The target was a (2Fe-2S)-binding protein from a Cloacimonadota bacterium: MKISFILNGKKIELDVDPMRRLIDVLRDDLGRTEVKEGCGEGECGACTILLNGKPVTSCILNAIHADGAEIITSVHIAQTTIGKIIVDSFDENNAVQCGFCFPGFLVTSYHYLTQIGEANPSKIKKALSGNICRCTGYKKIIDSVMSACKKKQ

The starting design was an 85-residue minibinder: VRERLRKLKKELKENKKILKFLKKQEKEIKRMIKKNEKSENRSPNYHERLKTNLEETRKQIKKIKKRIKKIKKEIKKLEKEIKIA

Modelled complex:
Amino acid sequence: MKISFILNGKKIELDVDPMRRLIDVLRDDLGRTEVKEGCGEGECGACTILLNGKPVTSCILNAIHADGAEIITSVHIAQTTIGKIIVDSFDENNAVQCGFCFPGFLVTSYHYLTQIGEANPSKIKKALSGNICRCTGYKKIIDSVMSACKKKQ
Amino acid sequence: VRERLRKLKKELKENKKILKFLKKQEKEIKRMIKKNEKSENRSPNYHERLKTNLEETRKQIKKIKKRIKKIKKEIKKLEKEIKIA
């Protein structure tokens, strides 16, 4: 099946099995290896991307879901003004250890900052609850998002 | 005409397979939402992501149903043309 979508601002046209997992299309067919697979079941959030501006887990969606959509990964977010603030804040708080979970947290944090943006530990903790970190302390991640909110104002 | 009809019948079979798969995925996402709602450590962000995934799956189901309807209509039209010829 031929599908057409926008990936990180670029038009993509692919002839793929529409039932192929979206994460496999992004990683294996398009080289977007910043999209990580942790659990494969949608629980850990390592595979989080923006689909039409909303966070989704790419491991439980399929290639057909990309057709006619706009997809943004952590690499593109890192190039934005808000994304740079988030990255700097995570670095300052030593919240990036192995880089496996960070791409998913970057996408989720970007969504929080653009939709809510309040420097409130309780709201941030709830917003990040869909992402699991096994490498970095969760407190460091919350502190990083708090710092990013303050920098954005 | 005959070759086009064969291609459309193949396309119909493929789209019906996709629809069956998407309906199975819809049921699985619904189960995940229900499981998360019952959890003592319910995650609002995970819940909202599952709801977004479900909504996107339902959009694709609607698109596939429309495509199947169009293919069936075209097959019916071509079958009539073959009988007249």
């Amino acid at each position: 099946m031929k599908i057409s979508f926008i990936l990180n601002g670029k038009k993509i046209e692919l002839d793929v099995d529409p039932m192929r997992r979206l994460i496999d299309v992004l990683r294996d067919d398009l080289g977007r290896t910043e999209v990580k697979e942790g659990c494969g079941e949608g629980e850990c959030g390592a595979c989080t991307i923006l689909l039409n501006g909303k966070p989704v887990t790419s491991c439980i969606l399929n290639a057909i879901h990309a057709d006619g959509a706009e997809i943004i990964t952590s690499v593109h977010i890192a190039q934005t003004t808000i994304g740079k603030i988030i990255v700097d804040s995570f670095d300052e708080n030593n919240a990036v250890q192995c880089g496996f979970c960070f791409p998913g947290f970057l996408v989720t944090s970007y969504h929080y900052l653009t939709q809510i943006g309040e420097a409130n530990p309780s709201k941030i903790k709830k917003a990040l609850s869909g992402n699991i970190c096994r490498c970095t302390g969760y407190k460091k991640i919350i502190d990083s998002v708090m710092s990013a909110c303050k920098k954005k104002q | 005409v005959r070759e086009r009809l064969r291609k459309l019948k193949k396309e119909l079979k493929e789209n019906k397979k996709i629809l069956k798969f998407l309906k199975k995925q819809e049921k699985e996402i619904k189960r995940m939402i229900k499981k998360n709602e019952k959890s003592e450590n319910r995650s609002p962000n995970y819940h909202e992501r599952l709801k977004t995934n479900l909504e996107e799956t339902r959009k694709q189901i609607k698109k596939i149903k429309k495509r199947i309807k169009k293919i069936k209509k075209e097959i019916k039209k071509l079958e009539k043309e073959i009988k007249i010829a």

The binder met the target with two helices and their connecting loop. Its first helix lay against target P18, M19 and N62. Its second crossed the target strand from K54 to T57 and continued past L61, I64 and H65, while the region around the binder's loop met target A127 to N131. Every structure and outcome here was computed, with no affinity measurement behind it. Each mutant was made from the current lead, initially the starting design, and compared with it.

## Mutant 1: R49Q and T57L

In the binder's second helix, R49 hydrogen-bonded to target T48, N131 and the G130 backbone, and T57 to target H65. The double mutant was predicted to bind far worse. It could not be placed reliably on the target, so the reason is uncertain: glutamine lacks arginine's reach and charge, and leucine lacks threonine's hydroxyl.

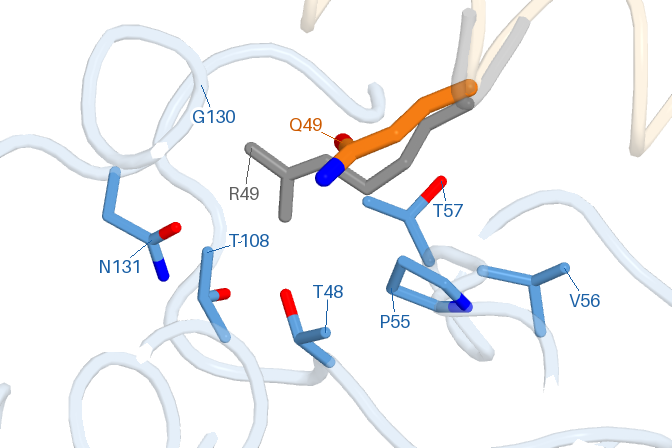
R49Q is shown near target T48, G130 and N131, with the old side chain gray, the new one orange and target residues blue. The close-ups each come from a single predicted structure, whose polar contacts are dashed; the discussion ignores those that don't recur across predictions.

## Mutant 2: F21I

F21, in the binder's first helix, rested against target M19 and N62. With isoleucine there, the modelled interface deteriorated. No trustworthy binding position emerged, though a shorter side chain that branches beside the backbone may have struggled to reach M19.

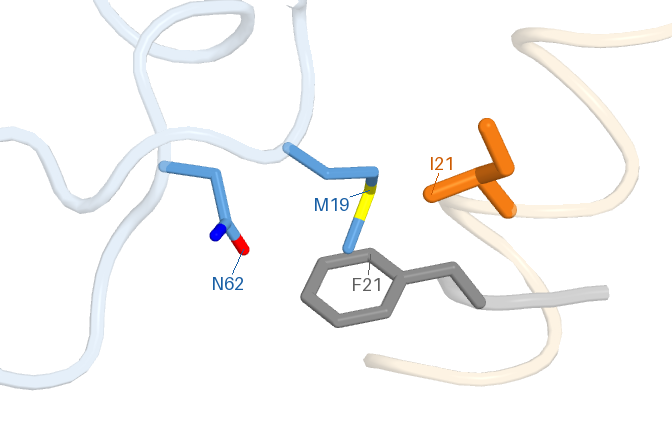
F21I is shown with target M19 and N62.

## Mutant 3: E56A and K83R

Binder E56 lay against target L51, while K83, near the end of the second helix, had no lasting contact. The pair was computed to be favorable and became the current lead.

A56 only grazed target L51 and H65, and R83 stayed clear. Binder Q60 and K63 engaged target D67, and N53 bonded to the target T57 backbone, although R49 let go of target T48 and N131. Removing a carboxylate from beside a leucine plausibly helped, but neither substitution was tried alone.

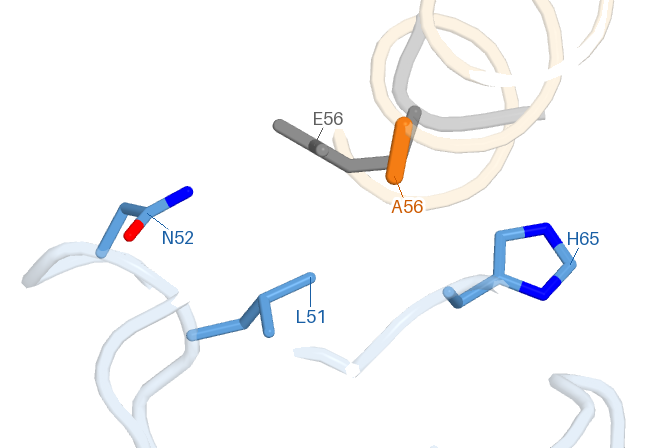
E56A is shown with target L51, N52 and H65.

## Mutant 4: R67E

Binder R67, in the second helix, brushed target M1. Reversing its charge was predicted to weaken binding. E67 made no regular contact, and so small a loss explains little; the negative charge may have been unwelcome near target D67.

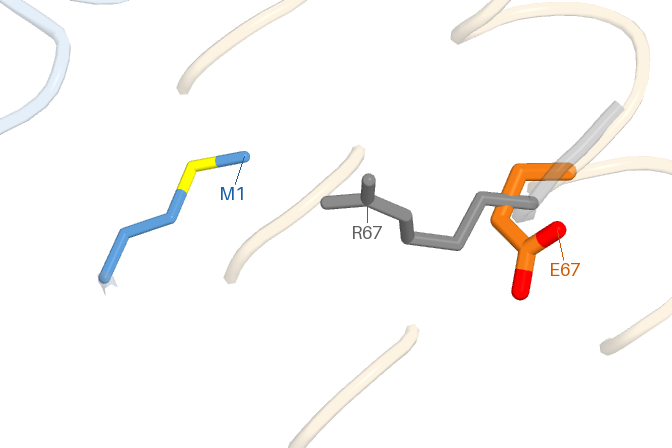
R67E is shown with target M1.

## Mutant 5: K17W and R49V

Binder K17, in the first helix, leaned on target M19. R49 now lay against target P55 and hydrogen-bonded to target T57 and the G130 backbone. These substitutions were computed to be unfavorable. W17 only skimmed M19, V49 scarcely reached target T57, and binder S43 lost its bond to G130. Thinner contact at either position could have been responsible.

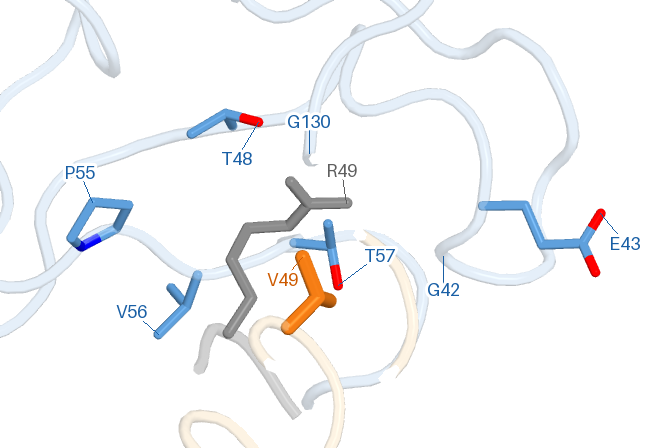
R49V is shown with target P55, V56, T57 and G130.

## Mutant 6: M32F

M32, in the binder's first helix, touched target I60. The phenylalanine mutant was predicted to bind worse. F32 did not hold that contact, and binder S43 and N53 lost interactions, although R49 gained hydrogen bonds. A rigid ring perhaps could not settle where flexible methionine had.

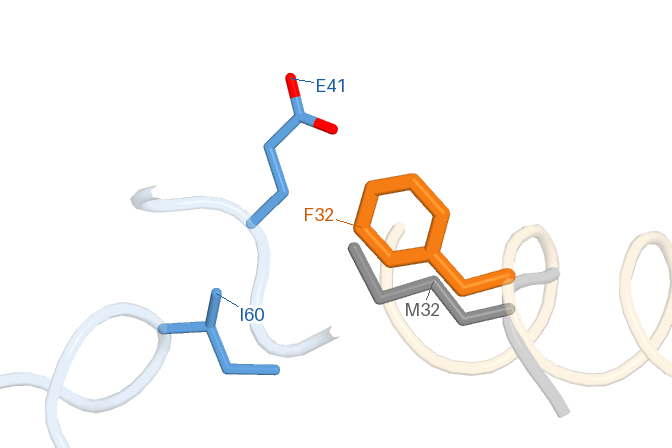
M32F is shown with target E41 and I60.

## Mutant 7: R49T and L50I

Binder R49 spanned target P55, T57 and G130, while its neighbor L50 grazed target I60. Predicted binding was essentially unchanged. T49 made only light contact with target P55, V56 and T57, and I50 lost touch with the target. Arginine's hydrogen bonds were therefore apparently dispensable, at least alongside L50I.

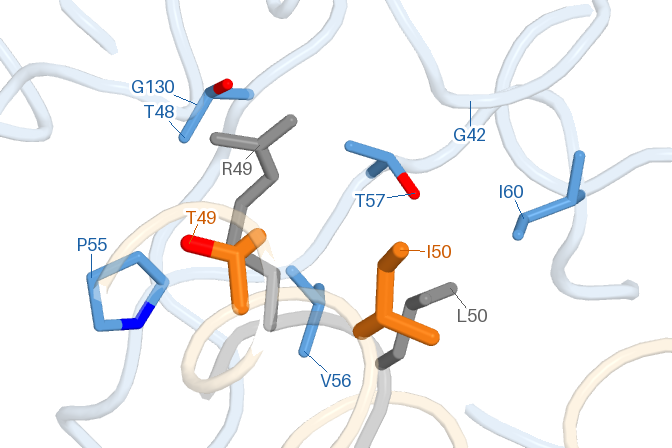
R49T and L50I are shown with target P55, V56, T57 and I60.

## Mutant 8: K17Y

Binder K17 sat against target M19. With tyrosine in its place, the modelled interface held level. Y17 also lay on M19, suggesting that its ring and lysine's hydrocarbon stem offered similar nonpolar cover.

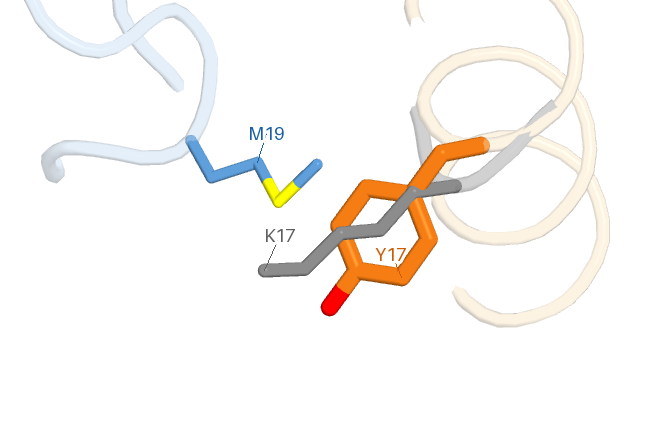
K17Y is shown with target M19.

## Mutant 9: Q60T

Q60, in the binder's second helix, hydrogen-bonded to the backbone of target I64 and D67 and rested against target I64 and H65. The substitution was computed to be neutral. T60 kept only the packing against target I64, so glutamine's hydrogen bonds may have done little more than replace bonds to water.

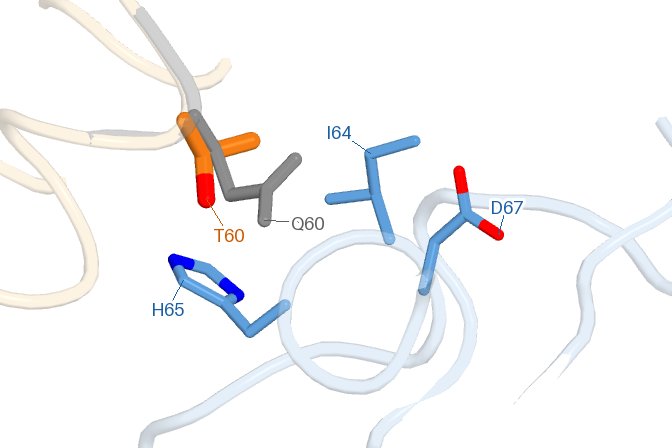
Q60T is shown with target I64, H65 and D67.

## Mutant 10: F21H and Q60N

Binder F21 covered target M19 and N62, and Q60 bridged target I64 and D67. Together, these substitutions made the modelled interface deteriorate sharply. The binder found no dependable placement, leaving the cause open. Histidine may have been a poor partner for M19, or asparagine may have left its amide short of the target backbone.

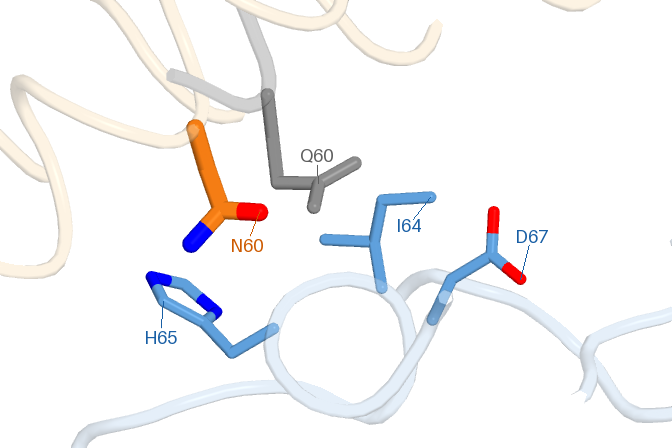
Q60N is shown with target I64, H65 and D67.

## Mutant 11: T52N

T52, in the binder's second helix, lay over target K54 and V56. The asparagine mutant was predicted to bind better and took over as the current lead.

N52 stayed against K54 and hydrogen-bonded to the target P55 backbone. Binder E48 gained a bond to target H111, and R49 one to the target G42 backbone, while binder L22 and I64 eased away from target I64. The amide probably reached an exposed backbone group that threonine's hydroxyl could not.

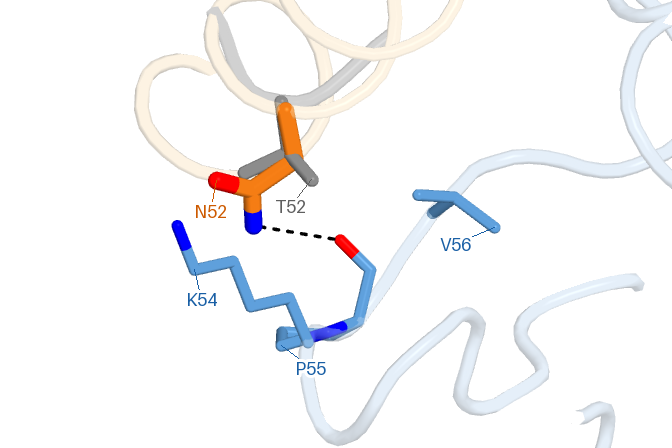
T52N is shown with target K54, P55 and V56.

## Mutant 12: F21Q and N45F

Binder F21 contacted target M19 and N62. N45, early in the second helix, hydrogen-bonded to target N131 and the A127 backbone. Predicted binding stayed about where it was. Q21 retained M19, while F45 traded the hydrogen bonds for a broad patch of target T108, H111, Y112, I116 and A127. A gain at one position might have offset a loss at the other, or both might have been neutral.

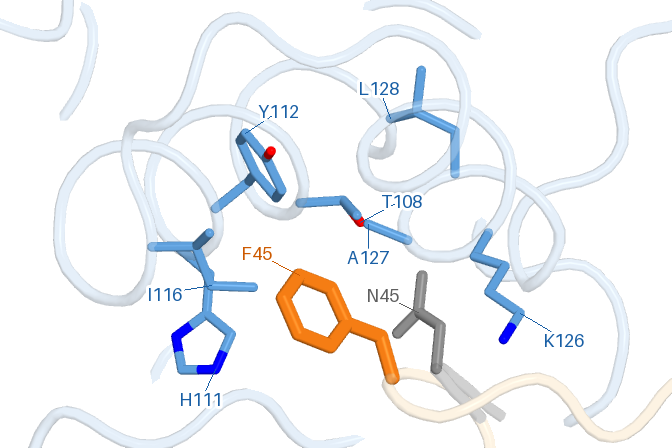
N45F is shown with target T108, H111, Y112, I116 and A127.

## Mutant 13: Q25L

Q25, in the binder's first helix, lightly touched target I60 and N62. Leucine made no appreciable difference to the modelled interface. L25 brushed the same residues and target H65, probably too loosely to bury much nonpolar surface.

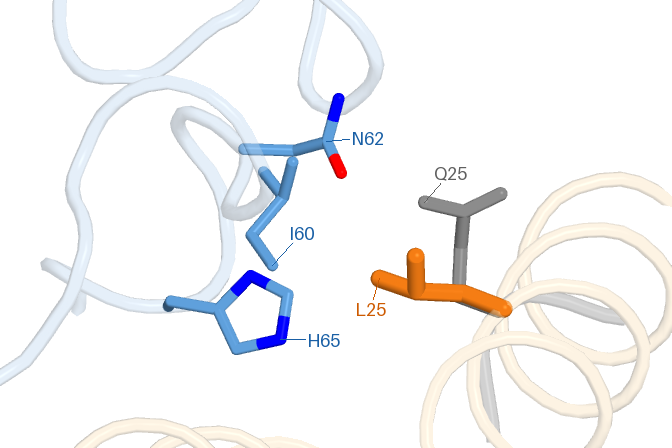
Q25L is shown with target I60, N62 and H65.

## Mutant 14: T57L

Binder T57 hydrogen-bonded to target H65. Made alone, this substitution was computed to be unfavorable. L57 pressed against the histidine but could not hydrogen-bond to it, suggesting that H65 preferred a polar partner here. That loss may also have contributed to the first mutant's result.

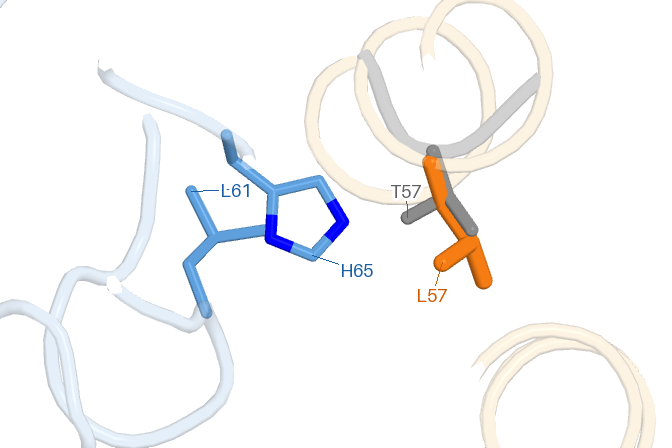
T57L is shown with target L61 and H65.

## Mutant 15: L22M

L22, in the binder's first helix, just reached target I64 and H65. The methionine mutant was predicted to bind about as well as the current lead. M22 fitted more closely against both, but ordering its flexible chain may have cancelled the benefit.

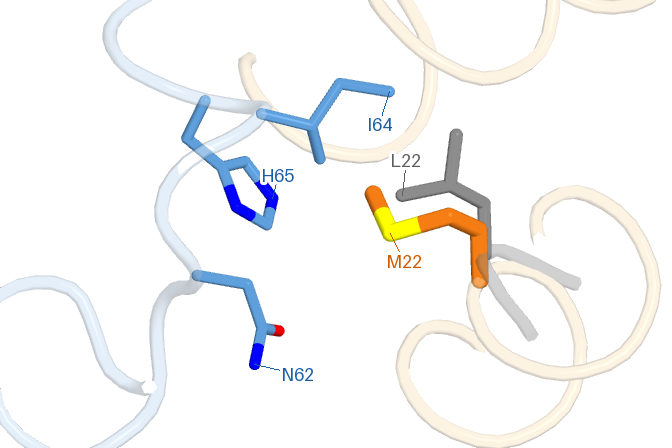
L22M is shown with target N62, I64 and H65.

## Mutant 16: E14Y

E14, in the binder's first helix, had no persistent target partner. Tyrosine was computed to be neither favorable nor unfavorable. Y14 settled against target P18, a common pairing of ring and proline, but this peripheral contact presumably remained too exposed to matter.

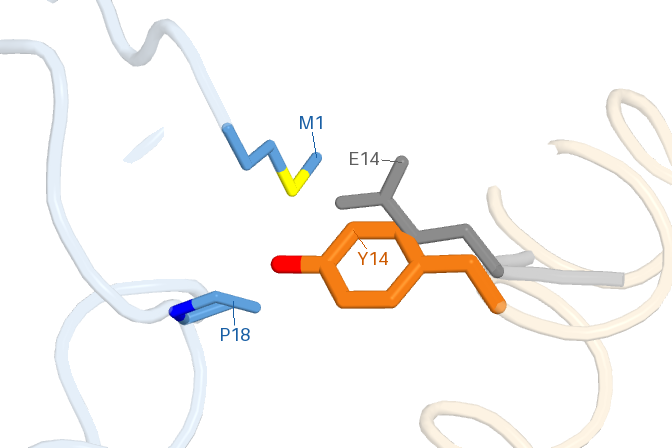
E14Y is shown with target M1 and P18.

## Mutant 17: N53F

N53, in the binder's second helix, hydrogen-bonded to the target T57 backbone and touched target L61. With phenylalanine, the modelled interface improved, and this mutant became the current lead.

F53 lay against both I60 and L61 of the target. Binder Q25 gained hydrogen bonds to target N62 and H65, while M32 left target I60 and R49 lost its bond to target T57. Covering the hydrophobic pair with a ring likely outweighed the lost interactions.

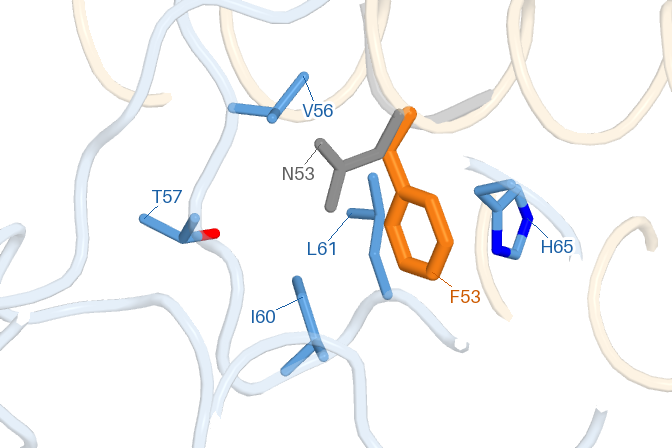
N53F is shown with target T57, I60 and L61.

## Mutant 18: E28R

E28, in the binder's first helix, made no sustained contact with the target. The charge reversal left predicted binding much the same. R28 merely grazed target I60, which offered no charged partner, so there was probably little to gain.

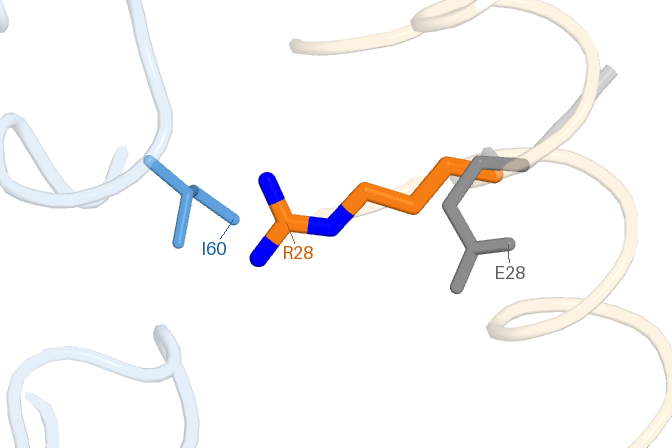
E28R is shown with target I60.

## Mutant 19: A56G

Binder A56 made light contact with target L51 and H65. The glycine mutant was predicted to bind far worse. G56 only brushed H65, and binder S43 and N45 lost bonds to target G130 and N131, although R49 gained contacts. A methyl group's faint contact hardly explains so large a change; glycine may also have loosened the helix carrying most of the interface.

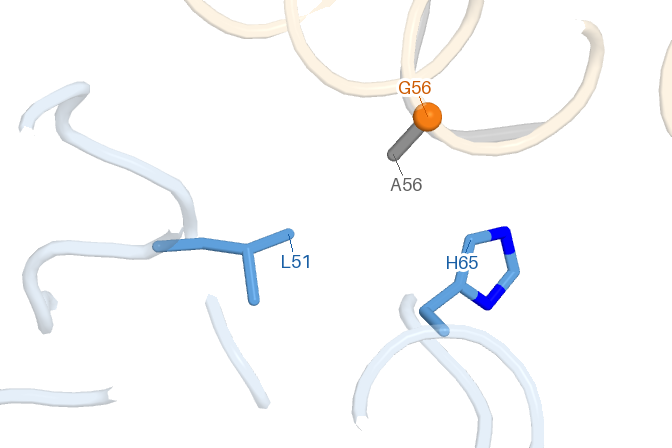
A56G is shown with target L51 and H65.

## What the target wanted

The best design carried T52N, N53F, E56A and K83R: VRERLRKLKKELKENKKILKFLKKQEKEIKRMIKKNEKSENRSPNYHERLKNFLEATRKQIKKIKKRIKKIKKEIKKLEKEIRIA

It was predicted to bind far better than the starting design, with a confidently modelled interface.

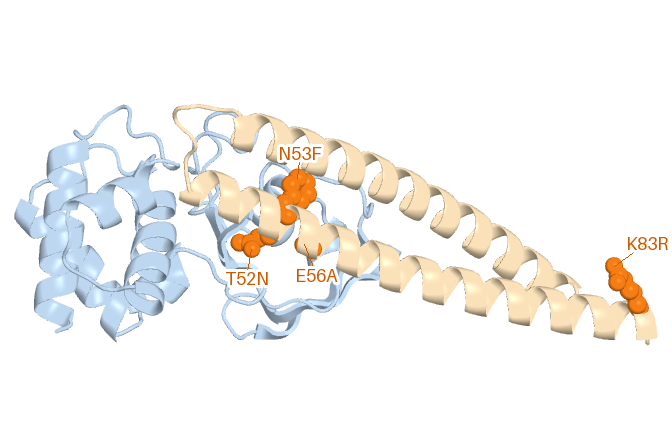
The final complex is shown with the target pale blue, the binder pale orange and the side chains that differ from the start as orange spheres.

The predictions favored a binder anchored by the middle of its second helix: an amide at 52 for the target P55 backbone, an aromatic ring at 53 over target I60 and L61, a small side chain such as alanine at 56 beside target L51, and a hydroxyl at 57 for target H65. Around this core, binder F21 covered target M19, binder S43, N45 and R49 held the region from target A127 to N131, and binder E55 and K63 formed salt bridges with target K54 and D67.

There was latitude elsewhere. Threonine was tolerated at binder position 60 and, with L50I, at 49, as was the pair F21Q and N45F. The substitutions tried at 14, 22, 25 and 28 brought no predicted gain, even when they added contact.

The predictions argued most strongly against glycine at 56 and the pairs R49Q with T57L and F21H with Q60N. They also disfavored isoleucine at 21, phenylalanine at 32, leucine at 57, glutamate at 67, and K17W with R49V. Overall, they favored a firm helix offering nonpolar cover to target I60 and L61, with polar partners for target H65 and the exposed strand backbone.